An antibody Fv against a Shewanella HIT domain-containing protein

The starting design is an antibody Fv whose loops rest across helices and neighbouring loops of a HIT domain-containing protein from an uncultured Shewanella species. Every structure and outcome here is a computed prediction, untested by experiment.

Target sequence: MAFELDKQLEKETVKIISLPLCDVLLSKEDIGPWLILVPRVENKTEIFQLTLEDQRQLLQESSLISEMLKIEFNADKMNVAAIGNVVPQLHVHHVARFYNDAIWPKPIWGNTSGQQMSENKLNRVIEQISTYLNASSSITGL

Starting design: VH: EVQLVESGGGLVQPGGSLRLSCAASGFTLVSFGAHWVRQAPGKGLEWVASINLYNDVTYYADSVKGRFTISADTSKNTAYLQMNSLRAEDTAVYYCARRAPLGLTYWGQGTLVTVSS VL: DIQMTQSPSSLSASVGDRVTITCRASQRRYRNDYVAWYQQKPGKAPKLLIYSTTILQSGVPSRFSGSRSGTDFTLTISSLQPEDFATYYCQQLYGSASWTFGQGTKVEIK

Backbone model:
């Protein structure tokens, strides 16, 4: 098996589900929710290194995650970014933003307190996201 | 078993106030949405207010905006609806409901609010 | 502003009939419009039947089904049973700002 998730990402997140291309990870930080998509493709650091087919698939899966966060969490805005300055493995952040969140209007990267979700809140967020993604995959054709 | 129990309904004069409560039991949590839906006698369902329990952001139907306030105490798994400046057209059975997947999965039995002189 | 226009407002049917109820959204907001269907019997709270347009809630009989064509959403009861005489509501889920119900369809015994 050639693909292996970066250890720091694994440590800082909980895996929710595997989509056809990406693993869907949830950050334990209490901002967002903050989801991270990791294409399961060996030795990729940048989106342009993916095949055109995989780039299209990534966009579809990113759109599904962004739609979910708008619908299920009523996000005012989605922030979507590939950063990678600490963890080079290709991963794409999807952060639900609210006009009243503590960091608005700044991006969260470099500005979070590091506050973790309580175990109860984390479990609730996992359950809600898992339920949506399992239900919508049959609707969206993914 | 999941249960939602509304309380606080009753008879009140126009211009009066009531506070409704919705206590949830039998589960830890299944979603971050808490909702109030009302039904006037012989009429259909009308959404009233919602609170996002993840961040306490609130939403209101235009018919109640400025008069009603939804709130929650997540430590007690309880949502509240403060109803001020009540009008005769606010007469209804008030249900609380919780969303689990993409619909209102859990409903209380309702509490009747009657606004009459 | 999304409105859900439900039709018919009432219908009469016999046990065993196929029943179709339609809900039309005034506009399409997302790639997939998400609709839920509820059943309500007199003096009782509504009961969720269908969510995500087509998915049966746990414990709901398979005679209930949901479908979509554009902005038209349909609840179908393939073979009406005595316990299905009730009022049915659709609801479009579009964030917390546009949670509207259809006006209801009463299904009565013929």
């Amino acid at each position: 098996m050639a693909f292996e998730l970066d250890k720091q990402l694994e440590k800082e997140t909980v895996k929710i589900i595997s989509l056809p291309l990406c693993d869907v990870l949830l950050s334990k930080e209490d901002i967002g929710p903050w989801l991270i998509l990791v294409p399961r493709v060996e030795n990729k650091t940048e989106i342009f290194q993916l095949t055109l087919e995989d780039q299209r698939q990534l966009l579809q899966e990113s759109s599904l995650i962004s739609e979910m966060l708008k619908i299920e969490f009523n996000a005012d805005k989605m922030n979507v970014a590939a950063i990678g300055n600490v963890v080079p493995q290709l991963h794409v952040h999807h952060v639900a933003r609210f006009y009243n969140d503590a960091i608005w209007p700044k991006p969260i990267w470099g500005n979070t307190s590091g506050q973790q979700m309580s175990e109860n809140k984390l479990n609730r967020v996992i359950e809600q996201i898992s339920t949506y993604l399992n239900a919508s995959s049959s609707i969206t054709g993914l | 078993e999941v249960q939602l129990v509304e309380s606080g309904g009753g008879l009140v004069q126009p211009g009066g106030s009531l506070r409704l409560s919705c206590a949830a039991s039998g589960f830890t949590l299944v979603s971050f949405g808490a909702h109030w839906v009302r039904q006037a006698p012989g009429k259909g369902l009308e959404w009233v207010a919602s609170i996002n329990l993840y961040n306490d952001v609130t939403y209101y139907a235009d018919s109640v905006k400025g008069r009603f306030t939804i709130s929650a105490d997540t430590s007690k798994n309880t949502a509240y609806l403060q109803m001020n400046s009540l009008r005769a057209e606010d007469t209804a059975v008030y249900y609380c409901a919780r969303r689990a997947p993409l619909g209102l999965t859990y409903w209380g039995q309702g509490t009747l609010v009657t606004v009459s002189s | 502003d999304i409105q859900m226009t439900q039709s018919p407002s009432s219908l009469s049917a016999s046990v065993g009939d196929r029943v179709t109820i339609t809900c039309r959204a005034s506009q399409r907001r997302y790639r997939n419009d998400y609709v839920a269907w509820y059943q309500q019997k007199p003096g009782k709270a509504p009961k969720l039947l269908i969510y995500s347009t087509t998915i049966l809630q746990s414990g709901v009989p398979s005679r209930f089904s949901g479908s979509r064509s554009g902005t038209d959403f349909t609840l179908t009861i393939s073979s009406l049973q005595p316990e299905d005489f009730a009022t049915y509501y659709c609801q479009q889920l579009y964030g917390s700002a546009s949670w509207t119900f259809g006006q209801g369809t009463k299904v009565e015994i013929k």

The prefixes H: and L: mark heavy- and light-chain residues, numbered sequentially along each chain, and target residues have no prefix. In CDR-H2, H:Tyr54 lies among Gly32, Pro33, Phe73, Lys121 and Val125. In CDR-H3, H:Arg99 forms a salt bridge with Glu72, and H:Leu102 meets Tyr132. H:Phe32 rests against Phe73, Arg124 and Val125, while L:Tyr34 covers Ile71, Tyr132 and Ile139. Each candidate is compared with the parent sequence, the best design so far.

The first candidate pairs L:Tyr30Arg with L:Arg31Thr in CDR-L1 and is predicted to be damaging. The original tyrosine has no stable partner, and the original arginine only grazes Leu64, Glu67 and Thr140. The candidate cannot be placed reliably, so contacts do not explain the loss.

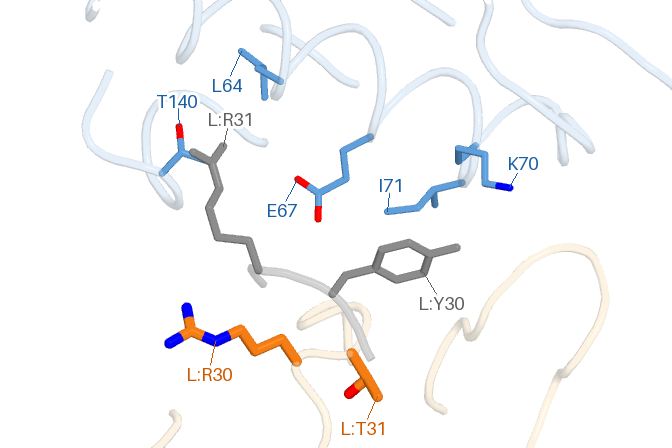
L:Tyr30Arg and L:Arg31Thr are overlaid on the parent pose near Leu64, Glu67, Lys70, Ile71 and Thr140, with old side chains gray, new ones orange and target residues blue. Here and below, any dashes link polar atoms that lie close in one sampled model; some don't hold up in repeat predictions, and the text doesn't count them.

H:Asn55Asp with H:Pro101Leu is also predicted to be damaging. In the parent sequence, the asparagine touches Phe98 and the proline touches Thr131. Added charge or a less constrained CDR-H3 could be responsible, but the new pose is too uncertain to tell.

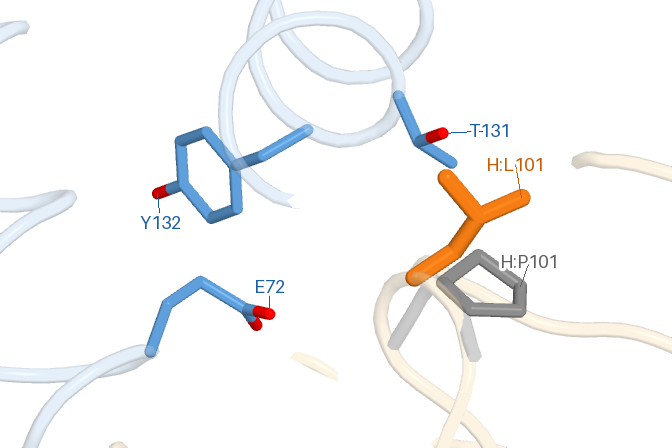
H:Pro101Leu is overlaid on the parent pose beside Glu72, Thr131 and Tyr132.

H:Val57Asn, in CDR-H2, is predicted to be strongly advantageous. Valine hardly reaches Asn100, whereas asparagine hydrogen-bonds to it. An amide can both donate and accept hydrogen bonds, which probably suits this polar loop residue better than a hydrocarbon does. The edit joins the parent sequence.

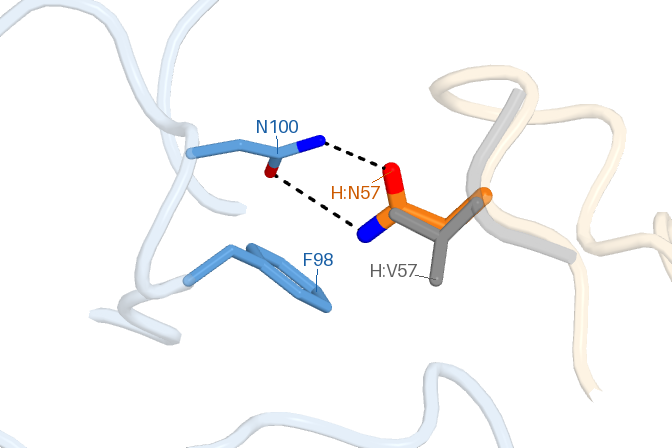
H:Val57Asn is shown with Phe98 and Asn100.

For H:Asn52Gln, in the same loop, the predicted effect is advantageous. Glutamine keeps the hydrogen bond to the Phe73 backbone and also presses against that residue, plausibly thanks to its extra methylene. CDR-H1 adjusts too: H:Ser31 gains packing and a hydrogen bond with Glu127, H:Val30 trades Glu127 for Arg124, and H:Phe32 leaves Arg124 and Val125. This edit is carried forward.

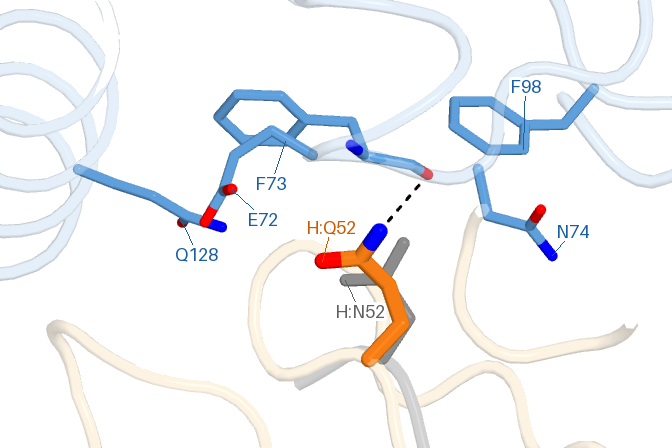
H:Asn52Gln is shown among Glu72, Phe73, Asn74, Phe98 and Gln128.

On its own, L:Tyr30Arg is predicted to be damaging. Neither side chain holds a lasting contact with the target. Elsewhere, H:Ser31 loses its packing against Glu127 and H:Phe32 picks up Gln128, which offers no clear explanation.

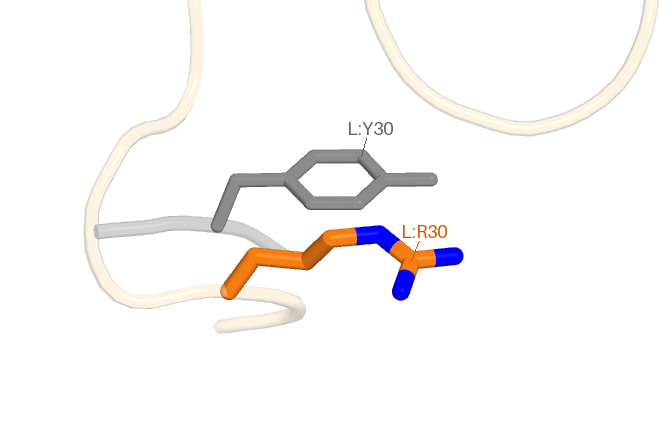
L:Tyr30Arg is shown with the parent overlaid on the new pose and no target residue close enough to draw.

Combining H:Ser31Gly with H:Tyr59Gln is predicted to be severely damaging. The edits remove the hydroxyl that bonds to Glu127 and the ring that lies against Asn74. Either loss could matter, but they come together, and no dependable pose emerges.

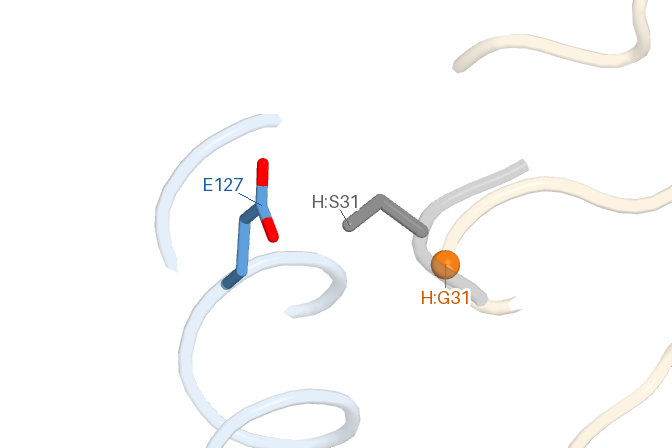
H:Ser31Gly is shown beside Glu127.

L:Ser96Ile, in CDR-L3, is predicted to be tolerated, with little overall change. Serine by now only brushes Asn74, while isoleucine packs against it and adds a hydrogen bond through its own backbone. The extra contacts bring no evident benefit, and the parent sequence keeps serine.

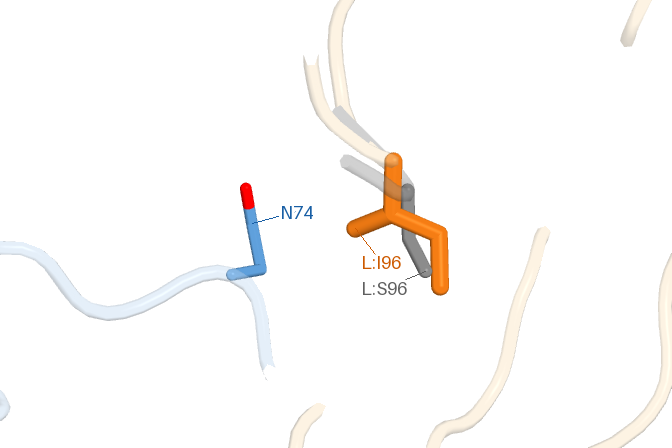
L:Ser96Ile is shown beside Asn74.

The next candidate carries L:Tyr30Ile and L:Arg31Ala, and is predicted to be highly damaging. L:Arg31 in the current parent hydrogen-bonds to the Gln60 backbone, whereas neither new residue engages the target. Neighbouring L:Asn32 also loses its hydrogen bond and packing with Glu67. The loop seems to lose its polar foothold, though neither edit can be blamed alone.

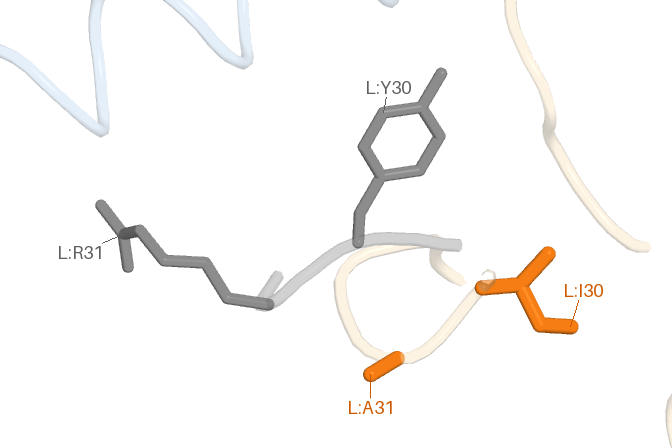
L:Tyr30Ile and L:Arg31Ala are shown with the parent overlaid on the new pose and no target residue within drawing range.

In CDR-H1, H:Val30Gly and H:Gly33Pro together are predicted to be advantageous. Valine's packing against Arg124 gives way to a hydrogen bond from the glycine backbone, and proline lightly touches Glu72 and Gln128 from a previously unengaged position. H:Ser31 also gains contact with Arg124, and H:Gln52 bonds to Asn74. Moving the loop's flexibility from one place to another may improve its fit. Both edits are kept.

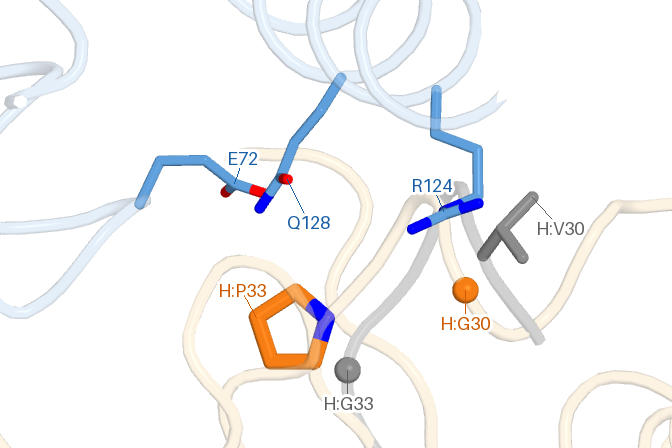
H:Val30Gly and H:Gly33Pro are shown with Glu72, Arg124 and Gln128.

H:Leu29Phe with H:Ala34Met is likewise predicted to be advantageous. Neither position makes a persistent target contact before or after, but nearby H:Thr28 gains a hydrogen bond to Glu127. The larger side chains may support CDR-H1 from within the antibody. The pair enters the parent sequence.

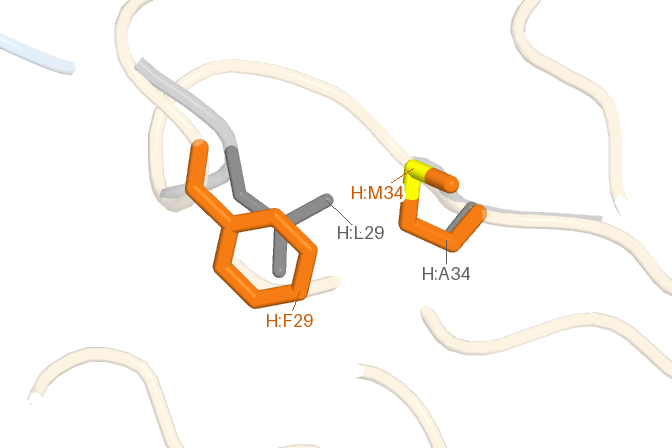
H:Leu29Phe and H:Ala34Met are shown with no target residue near enough to draw.

H:Leu102Val, in CDR-H3, is predicted to be tolerated and essentially neutral. Leucine touches Ile71 and Tyr132, and the shorter valine keeps only Tyr132. New contacts from L:Tyr30 to Ile71 and from the L:Arg31 backbone to Glu67 may compensate. Leucine stays.

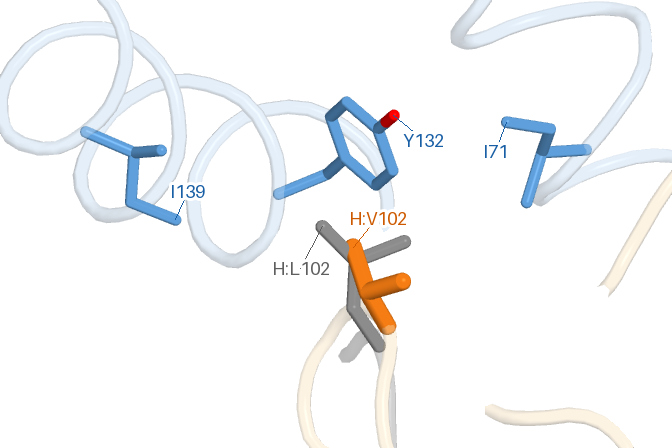
H:Leu102Val is shown with Ile71, Tyr132 and Ile139.

For H:Asn57Ala with H:Arg99Asn, the predicted result is damaging. Alanine gives up the hydrogen bond to Asn100. At H:99, a neutral hydrogen bond to Glu72 replaces both the salt bridge and the bond to the Ile71 backbone. Both changes plausibly cost something, but their shares cannot be separated.

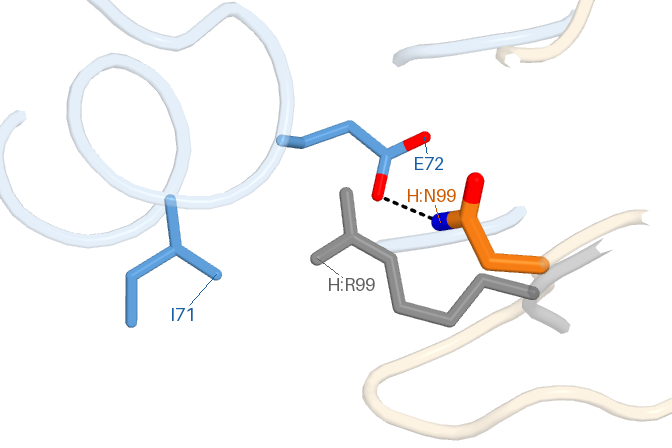
H:Arg99Asn is shown with Ile71 and Glu72.

Pairing H:Asn55Ile with L:Ser96Thr is predicted to be very damaging. Isoleucine settles against Phe98, which asparagine now only skims, and threonine touches Asn74 as faintly as serine does. H:Gln52 loses a hydrogen bond it has acquired with Gln128, suggesting a disturbed CDR-H2, but the contacts hardly account for so large a drop.

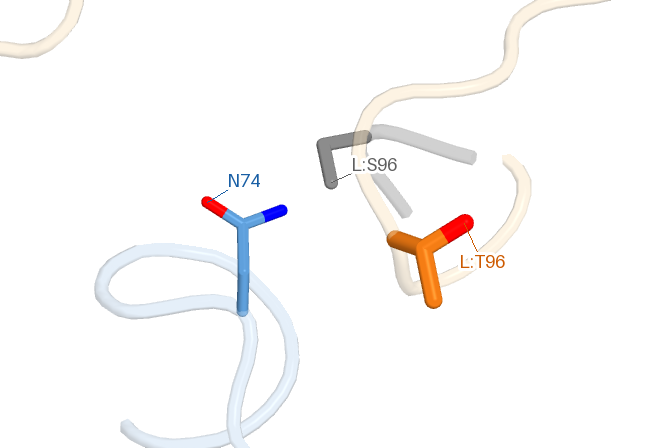
L:Ser96Thr is shown beside Asn74.

H:Tyr54Gln is predicted to be damaging. Glutamine retains contact with Phe73, Lys121 and Val125, and adds hydrogen bonds to Gln128 and the Arg124 backbone. However, it loses tyrosine's packing against Gly32 and Pro33 and its bond to the Gly32 backbone, while H:Gln52 loses its Phe73 packing and its bonds to Asn74 and Gln128. The new polar contacts apparently cannot make up the difference.

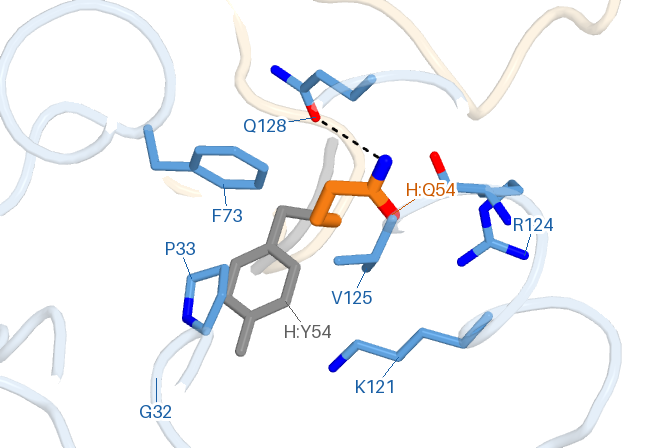
H:Tyr54Gln is shown among Gly32, Pro33, Phe73, Lys121, Arg124, Val125 and Gln128.

At the same position, H:Tyr54Ser is predicted to be severely damaging. Of tyrosine's contacts, only the Phe73 packing and the backbone hydrogen bond to Lys121 survive. Serine has a hydroxyl too, but is presumably too short to reach Gly32 or fill the space the ring leaves.

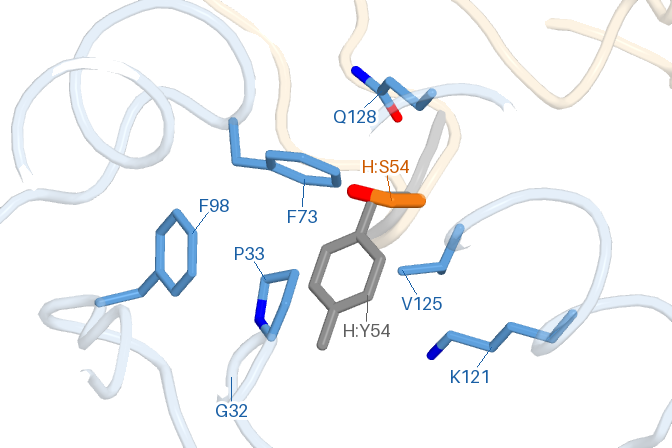
H:Tyr54Ser is shown among Gly32, Pro33, Phe73, Phe98, Lys121, Val125 and Gln128.

With H:Tyr54Arg, the predicted effect is again severely damaging. Arginine keeps none of tyrosine's contacts, the antibody shifts on the target, and H:Gln52 loses its bond to Gln128. A flexible, positive side chain probably fits poorly in a partly hydrophobic site flanked by Lys121 and Arg124.

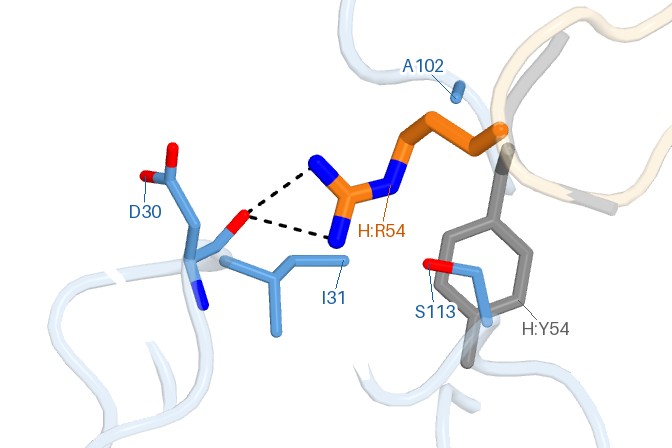
H:Tyr54Arg is shown with Asp30, Ile31, Ala102 and Ser113, with the parent overlaid on the new pose.

The best design overall therefore carries H:Leu29Phe, H:Val30Gly, H:Gly33Pro, H:Ala34Met, H:Asn52Gln and H:Val57Asn, with the light chain unchanged. It is predicted to be far better than the start, and its interface is modelled with confidence.

Final design: VH: EVQLVESGGGLVQPGGSLRLSCAASGFTFGSFPMHWVRQAPGKGLEWVASIQLYNDNTYYADSVKGRFTISADTSKNTAYLQMNSLRAEDTAVYYCARRAPLGLTYWGQGTLVTVSS VL: DIQMTQSPSSLSASVGDRVTITCRASQRRYRNDYVAWYQQKPGKAPKLLIYSTTILQSGVPSRFSGSRSGTDFTLTISSLQPEDFATYYCQQLYGSASWTFGQGTKVEIK

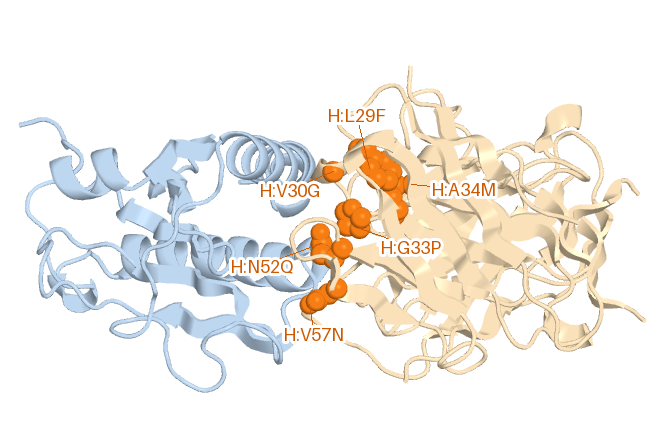
The whole final complex is shown with the target pale blue, the binder pale orange and the side chains that differ from the start as orange spheres.

So what does this target want from a binder? The predictions favor tyrosine at H:54, with its ring against Pro33, Phe73 and Val125 and its hydroxyl reaching the Gly32 backbone. Beside it they favor amides: glutamine at H:52 for Phe73 and its polar neighbours, and asparagine at H:57 for Asn100. From paired edits, and so less certainly, they favor arginine at H:99 for Glu72, tyrosine at H:59 for Asn74, arginine at L:31 near Glu67, and a CDR-H1 shaped to offer the hydroxyls of H:Thr28 and H:Ser31 to Glu127. Hydrophobic contacts from H:Pro101, H:Leu102, L:Tyr34 and L:Ile55 cover the patch around Ile71, Tyr132 and Ile139.

The predictions leave room for valine at H:102 and isoleucine at L:96. They argue against glutamine, serine or arginine at H:54, against arginine at L:30, and against stripping away the polar partners of the target's glutamates.